Researcher: A lysine on one strand of the target, a DUF4325 domain-containing protein from Burkholderiales, meets two aspartates and two phenylalanines of our antibody Fv.

Target: MSKMIKIATDFSEAPAGRFYDDGPFPGAKFRDEILVPAIREYESVLIDLDGTAGYGSSFLEEAFGGAVRLMKLSVAAASAAIKFKSSDESLVMEIQTYIRDAAAS

Starting design: VH: QVQLVQSGAEVKKPGASVKLSCKASGYDFDDYLAHWVRQAPGQSLEWLGWIDPGIGFTQYSQKFQDRVTITRDTSARTSYMELSSLRSGDTAVYFCARDNEDSEDPLIEYWGKGTLVTVSS VL: DIQMTQSPDSLAVSLGERATINCKSSQSLSDSWNQVDDLAWYQQKPGQPPKVLIYWASKRASGVPDRFSASGSGTDFTLTISSLQAADVAVYYCHQYFFQPLTFGQGTKVEIK

Predicted complex (target, then binder):
Amino acid sequence: MSKMIKIATDFSEAPAGRFYDDGPFPGAKFRDEILVPAIREYESVLIDLDGTAGYGSSFLEEAFGGAVRLMKLSVAAASAAIKFKSSDESLVMEIQTYIRDAAAS
Amino acid sequence: QVQLVQSGAEVKKPGASVKLSCKASGYDFDDYLAHWVRQAPGQSLEWLGWIDPGIGFTQYSQKFQDRVTITRDTSARTSYMELSSLRSGDTAVYFCARDNEDSEDPLIEYWGKGTLVTVSS
Amino acid sequence: DIQMTQSPDSLAVSLGERATINCKSSQSLSDSWNQVDDLAWYQQKPGQPPKVLIYWASKRASGVPDRFSASGSGTDFTLTISSLQAADVAVYYCHQYFFQPLTFGQGTKVEIK
Repeated sequence: MSKMIKIATDFSEAPAGRFYDDGPFPGAKFRDEILVPAIREYESVLIDLDGTAGYGSSFLEEAFGGAVRLMKLSVAAASAAIKFKSSDESLVMEIQTYIRDAAAS
Repeated sequence: QVQLVQSGAEVKKPGASVKLSCKASGYDFDDYLAHWVRQAPGQSLEWLGWIDPGIGFTQYSQKFQDRVTITRDTSARTSYMELSSLRSGDTAVYFCARDNEDSEDPLIEYWGKGTLVTVSS
Repeated sequence: DIQMTQSPDSLAVSLGERATINCKSSQSLSDSWNQVDDLAWYQQKPGQPPKVLIYWASKRASGVPDRFSASGSGTDFTLTISSLQAADVAVYYCHQYFFQPLTFGQGTKVEIK
């Protein structure tokens, strides 16, 4: 069973910040409450990145890089478990960098 | 050269369990996903799941999630697949396989020779 | 689940002639991660495991002869054997590795006419 997560509707239209102290919808909250539980529960997770006011690098790095660190995922495991839908190709490429860097640490 | 050596054929009765093994050589076992895939006689291939041997993390096809368990023994460079509550429809050749190192995707590239499991009453 | 449907189920082709196999997925296989389509083609001979021929929809795996080629994107994909040889008699499967569960087409049996 696959899970679609649209960040704009399932989390926030304006996600921002890295840690819980940075505001109401930081990357750590998305990681802990939505992303990691979905990776553990479903066969596949599709992340729809469209429809927000944008993303800061600290949000993306903590959400996705943070998930890789917490679960100790390899790049192969992360790529298998997490897929992306985005009208902005550069956004997915940025997330790839965070995942690769987190897997290497 | 990558080699995957699978355990021998099994004959089981309905309701039993089977545990198959797959010993890896020629690569760093911890660095690649180990897949399990089956093929019933005259039918297509059916993916069961994979394990990341470095950390023991698994993902399973939902169809099999309540009956399949994939494990590993890293010191023995061996993955295992156990299927419980066997039924005649589980008669198949069971393959272990390794993913492709070039694609960063779960592309299955290297295959064992397969293990026939026959479930008959 | 992404369903993979091949056509035809079987085909008979004279030696040296072109064989064409089509594959359709129920969802797009376009992957933003690598900017490729996560579609592979496998060849399987009796009593043997599958052998990957093509991945990323069109890239030949190492050691695969030039007579094998493939094209397509999104949901529609094609494998072509430009000049069929006796060694090409096999069952061919398309396979998607975009979304789990990983799934295979029902297979196309290629025979010599």

Modeller: That is K83. Target residues go unprefixed, while H: and L: mark the antibody's heavy and light chains, each numbered sequentially. All structures and outcomes here are computed predictions, and real binding may differ.

Researcher: L:D38 forms a salt bridge with K83, and L:F99 lies against S2, S44, L46 and K83. Is L:D38V with L:F99R harmful or helpful?

Modeller: Very harmful, apparently: the prediction finds no reliable pose. Removing an acid and adding a positive charge beside K83 plausibly repels it.

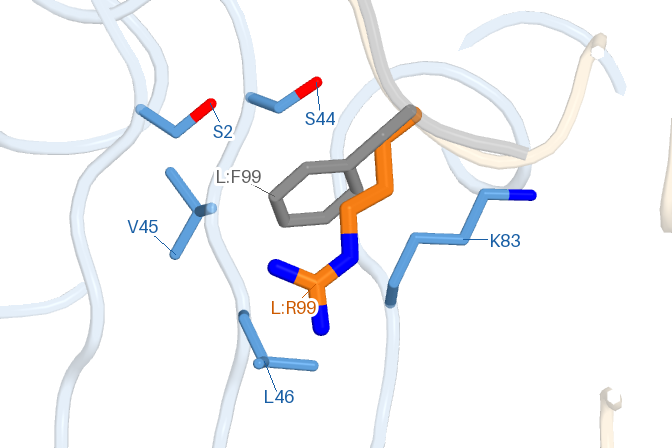
L:F99R overlaid on the earlier pose, with the old side chain gray, the new orange, and target residues including S2, L46 and K83 blue. Only one of the repeated predictions is pictured each time, with dashes for its possible hydrogen bonds; a bond that most other predictions lack is treated as absent in the text.

Researcher: H:E104 pairs with R100 and contacts V75 and S79; L:D31 and L:F98 flank K83. Do H:E104R, L:D31N and L:F98L compromise binding relative to the running best?

Modeller: Yes, predicted binding suffers severely, and no dependable pose remains. Arginine facing R100 and a lost charge beside K83 could both contribute.

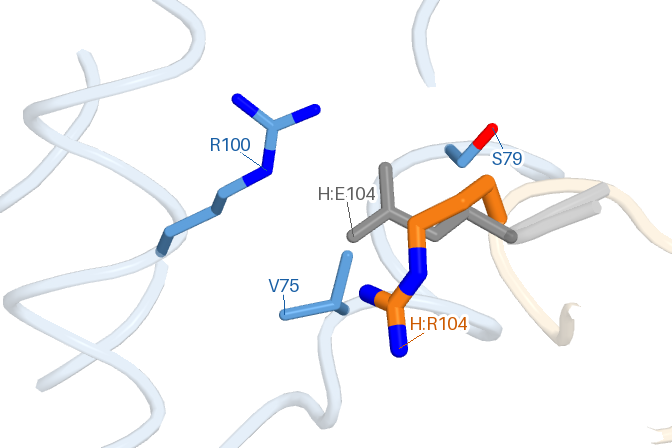
H:E104R overlaid on the earlier pose, near V75, S79 and R100.

Researcher: L:S32 touches V92, and L:F99 sits between S2 and K83. True or false: L:S32A with L:F99L strengthens binding.

Modeller: True, predicted binding improves greatly, making this the running best. Alanine meets F84, leucine keeps only K83, and L:Q100 gains a backbone hydrogen bond to S2. Smaller side chains may let the loops settle better, though neither replacement is isolated.

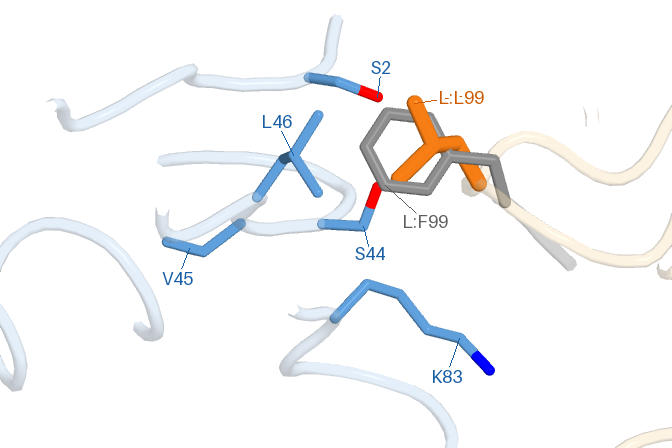
L:F99L beside S2, S44, L46 and K83.

Researcher: H:D28 has no lasting contact, and L:Q35 rests against E89. What's the likely effect of H:D28T with L:Q35R?

Modeller: Likely no real change, so neither stays. Threonine remains unengaged, and arginine adds a salt bridge to E89, perhaps offset by the cost of shedding water.

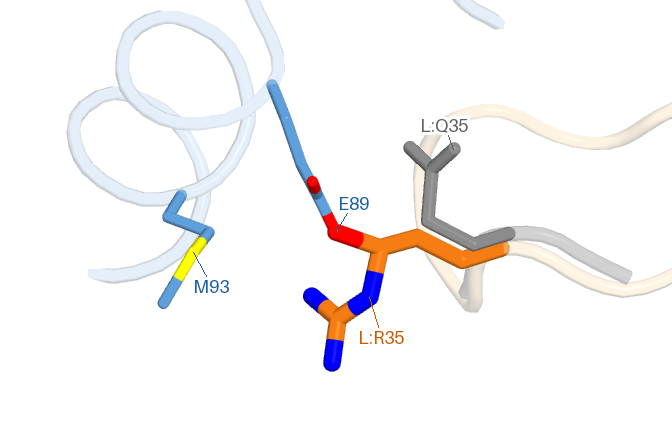
L:Q35R near E89 and M93.

Researcher: H:L33 covers A76 and A77, while L:Q35 meets E89. Is H:L33M with L:Q35N harmful or helpful?

Modeller: Harmful, the model suggests. Methionine keeps only A76, and the shorter asparagine hardly reaches E89, so both spots probably fit more loosely.

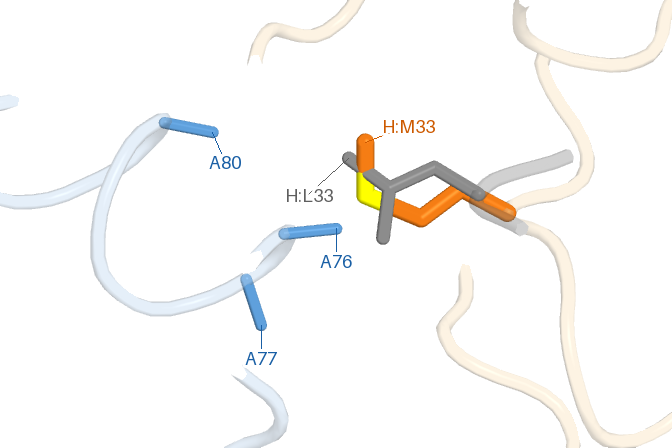
H:L33M beside A76, A77 and A80.

Researcher: H:S103 skims V75, A76 and S79. L:W33 contacts F84, Q96 and I99, and L:Q100 hydrogen-bonds to S2, E43 and S44. Do H:S103P, L:W33T and L:Q100N compromise binding?

Modeller: No, the prediction matches the running best, which stays. Proline settles against V75 and A76, threonine keeps only Q96, and asparagine preserves the hydrogen bonds. Gains and losses may cancel.

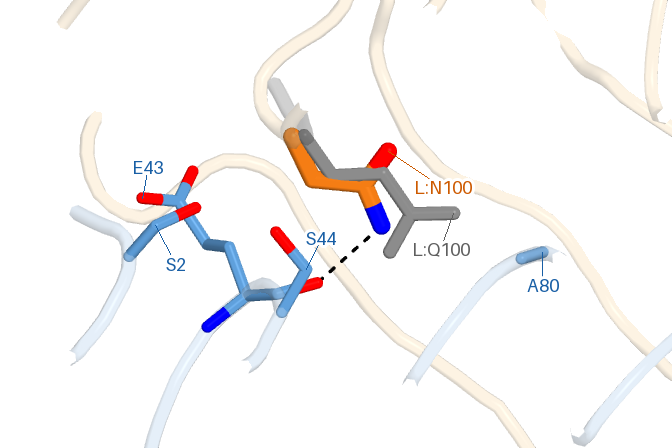
L:Q100N among S2, E43, S44 and A80.

Researcher: From those same contacts, true or false: L:W33A with L:Q100N strengthens binding.

Modeller: False; predicted binding gets much weaker. Asparagine again keeps its bonds, and alanine touches only Q96. Compared with the previous trial, this suggests that alanine is too small, that the proline was compensating, or both.

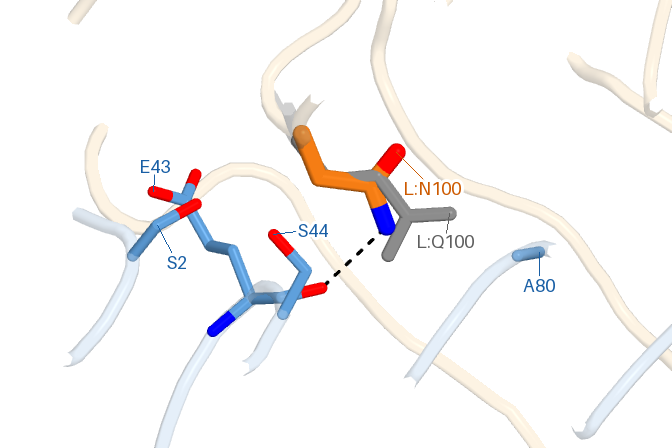
L:Q100N near S2, E43 and S44.

Researcher: H:F57 lies against M71 and L73, and L:F98 against K83. What's the likely effect of H:F57L with L:F98T?

Modeller: Likely a large loss in modelled binding. Leucine just grazes L73, threonine just grazes K83, and L:D31 loses its salt bridge. The aromatic rings probably supply reach and nonpolar surface that the replacements lack.

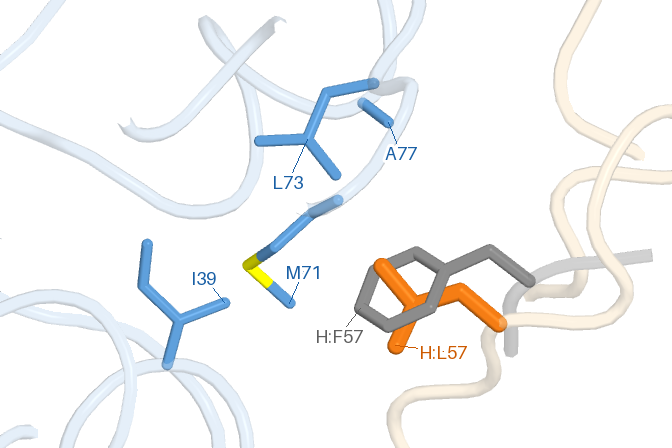
H:F57L near I39, M71 and L73.

Researcher: H:L33 sits on A76 and A77, and L:P101 on E43. Is H:L33I with L:P101M harmful or helpful?

Modeller: Very harmful in the prediction, with no trustworthy pose to explain it. Isoleucine's branching might fit the helix poorly, or losing proline might loosen CDR-L3.

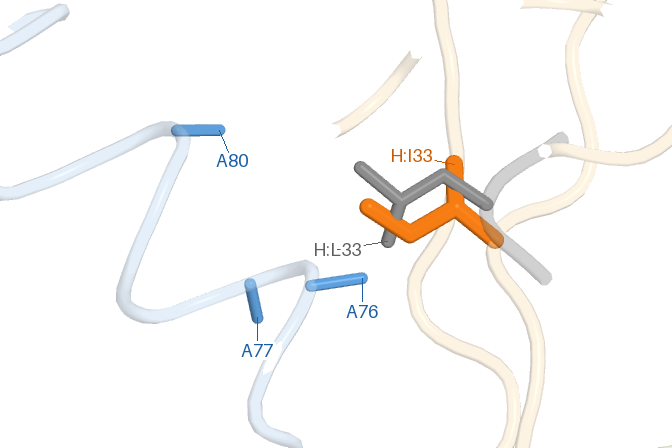
H:L33I overlaid on the earlier pose, beside A76 and A77.

Researcher: H:L33 meets those alanines, H:Q59 bonds to the I39 backbone, and L:F98 touches K83. Do H:L33F, H:Q59A and L:F98Q compromise binding?

Modeller: Yes, a large loss is predicted. Phenylalanine additionally reaches A80, but alanine cannot make the I39 bond and glutamine scarcely meets K83. Those losses may outweigh the added packing.

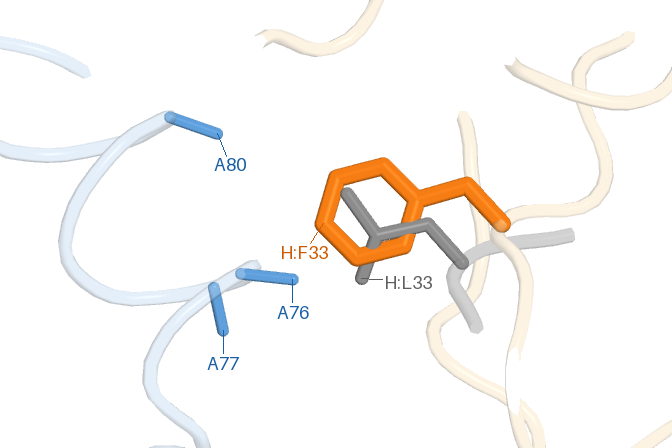
H:L33F against A76, A77 and A80.

Researcher: H:S103 skims the helix around A76, while L:D31 and L:F98 hold K83. True or false: H:S103R, L:D31N and L:F98L strengthen binding.

Modeller: False; computed binding gets weaker. Arginine touches A76 and leucine's backbone bonds to K83, but neutral asparagine gives up the salt bridge, one plausible cause.

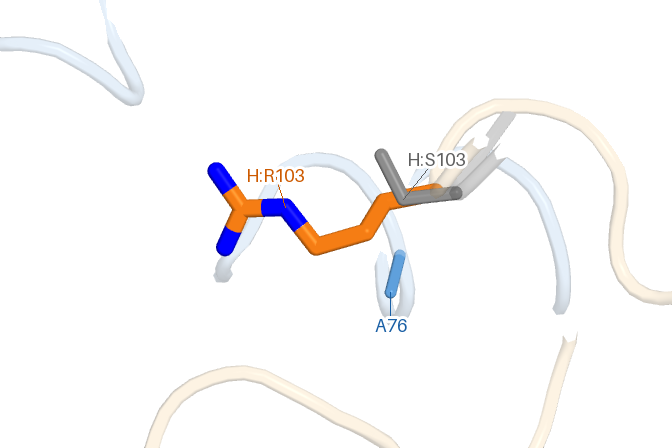
H:S103R beside A76.

Researcher: H:S103 still skims that helix, L:A32 touches F84, and L:W33 spans F84, Q96 and I99. What's the likely effect of H:S103P, L:A32S and L:W33V?

Modeller: Likely no real change, so none is kept. Proline meets V75 and A76, serine bonds to the F84 and S86 backbones, and valine touches V92 and Q96. Together they may just make up for the lost ring.

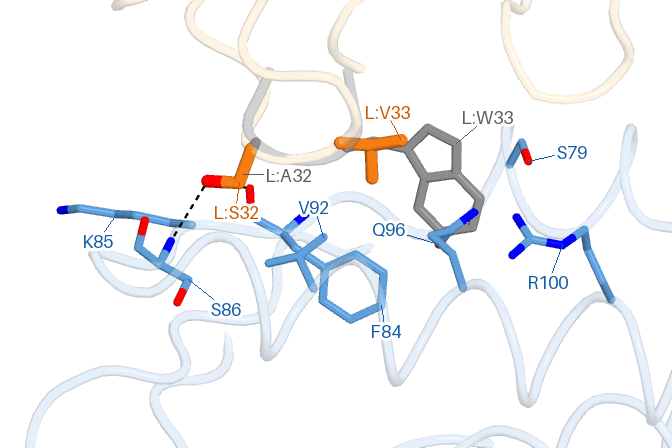
L:W33V and L:A32S near F84, S86, V92 and Q96.

Researcher: H:D52 bonds to S74 and touches A77, while L:S30 has no stable partner. Is H:D52Q with L:S30Y harmful or helpful?

Modeller: Helpful, by the prediction, and this becomes the running best. Glutamine bonds to the K72 and S74 backbones and lies along L73, while tyrosine and L:Q35 both gain hydrogen bonds to E89. The longer side chains seem to reach partners the short ones miss.

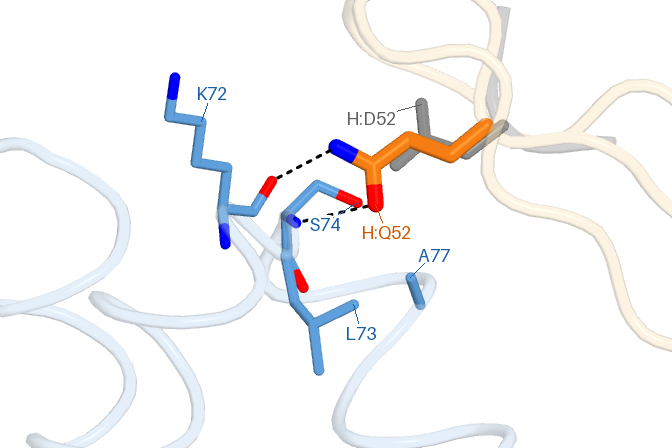
H:D52Q beside K72, L73, S74 and A77.

Researcher: L:D31 and L:D38 both form salt bridges with K83. Do L:D31K and L:D38E compromise binding?

Modeller: Yes, heavily in the model, which settles on no clear pose. Lysine probably repels K83, and glutamate, although still acidic, may be too long.

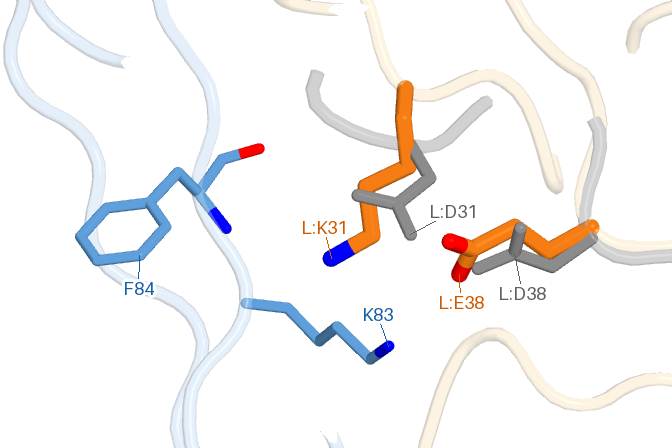
L:D31K and L:D38E overlaid on the earlier pose, near K83 and F84.

Researcher: L:W33 now contacts S79, F84, Q96 and I99, and L:Q35 bonds to E89. True or false: L:W33T with L:Q35R strengthens binding.

Modeller: False; predicted binding is essentially unchanged, and the running best stands. Threonine retains only Q96, and arginine pairs with E89. The tryptophan may contribute less than its broad footprint suggests.

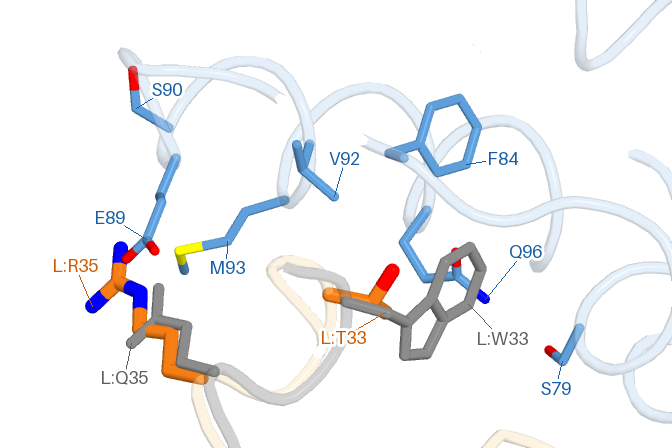
L:W33T and L:Q35R near F84, E89 and Q96.

Researcher: H:I55 rests on K72, H:S103 brushes the helix, and L:W33 has that same footprint. What's the likely effect of H:I55T, H:S103P and L:W33T?

Modeller: Likely a gain in modelled binding, and all three are kept. H:T55 only grazes K72, H:P103 covers V75 and A76, and L:T33 touches Q96. H:Q52 gains a hydrogen bond to S74, and the L:F98 backbone one to K83. Earlier trials with this proline only break even, so the benefit may depend on the combination.

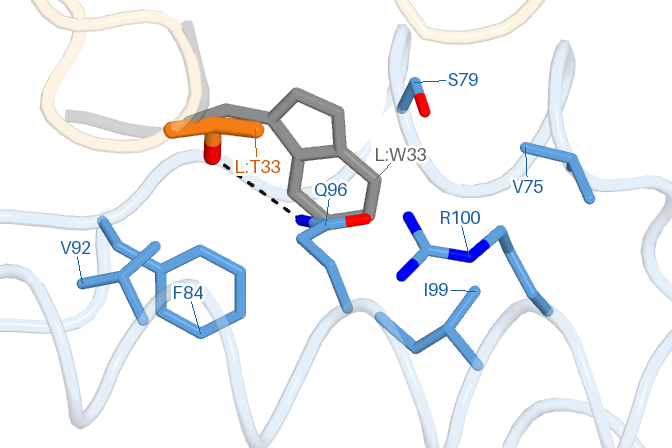
L:W33T near S79, F84, Q96 and I99.

Researcher: L:D31 and L:D38 now only brush K83, and L:A32 skims F84, S86 and V92. Are L:D31G, L:A32V and L:D38Y harmful or helpful?

Modeller: Very harmful, the prediction says. The pose shifts: tyrosine lands on A14, glycine and valine find no steady partners, and L:Y30 loses its E89 bond. Even loosely placed acids may attract K83, or the added bulk may displace the antibody.

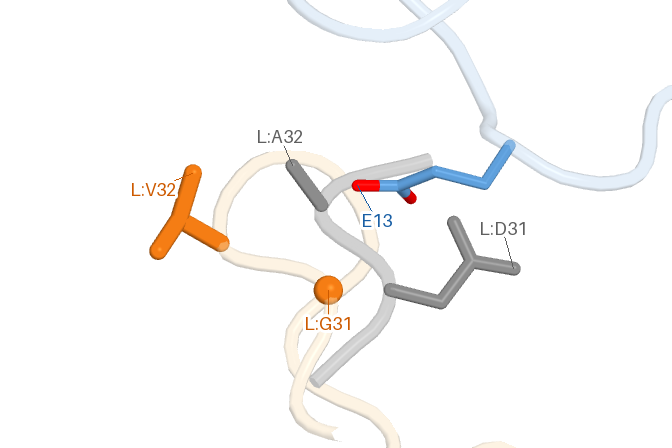
L:A32V and L:D31G near E13, with the old binder overlaid on the new pose.

Researcher: Which design is best overall?

Modeller: The one carrying H:D52Q, H:I55T, H:S103P, L:S30Y, L:S32A, L:W33T and L:F99L. Its interface is confidently modelled, and it is predicted to bind far better than the start.

Final design: VH: QVQLVQSGAEVKKPGASVKLSCKASGYDFDDYLAHWVRQAPGQSLEWLGWIQPGTGFTQYSQKFQDRVTITRDTSARTSYMELSSLRSGDTAVYFCARDNEDPEDPLIEYWGKGTLVTVSS VL: DIQMTQSPDSLAVSLGERATINCKSSQSLYDATNQVDDLAWYQQKPGQPPKVLIYWASKRASGVPDRFSASGSGTDFTLTISSLQAADVAVYYCHQYFLQPLTFGQGTKVEIK

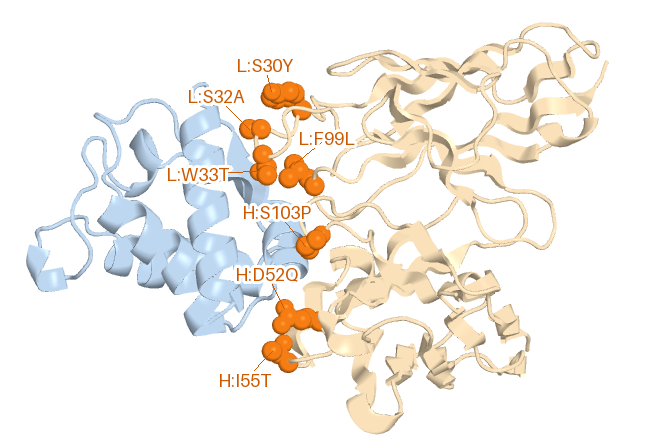
The final complex, with the target pale blue, the binder pale orange and the changed side chains as orange spheres.

Researcher: What does this target want from a binder?

Modeller: Around K83, the predictions favor aspartates at L:31 and L:38, phenylalanine at L:98 and leucine at L:99. Along M71 to A80, they favor nonpolar packing from H:L33, H:W50, H:F57 and H:P103. Hydrogen-bond donors with reach suit the polar spots: H:Q52 at K72 and S74, H:Q59 at I39, and L:Y30 at E89. An amide at L:100 serves the E43 backbone, and acidic H:E104 complements R100.

They disfavor positive charges facing K83 or R100, shrinking H:F57 or L:F98, and alanine at L:33, where threonine is tolerated. Since the replacements come in groups, each single-position preference remains an inference.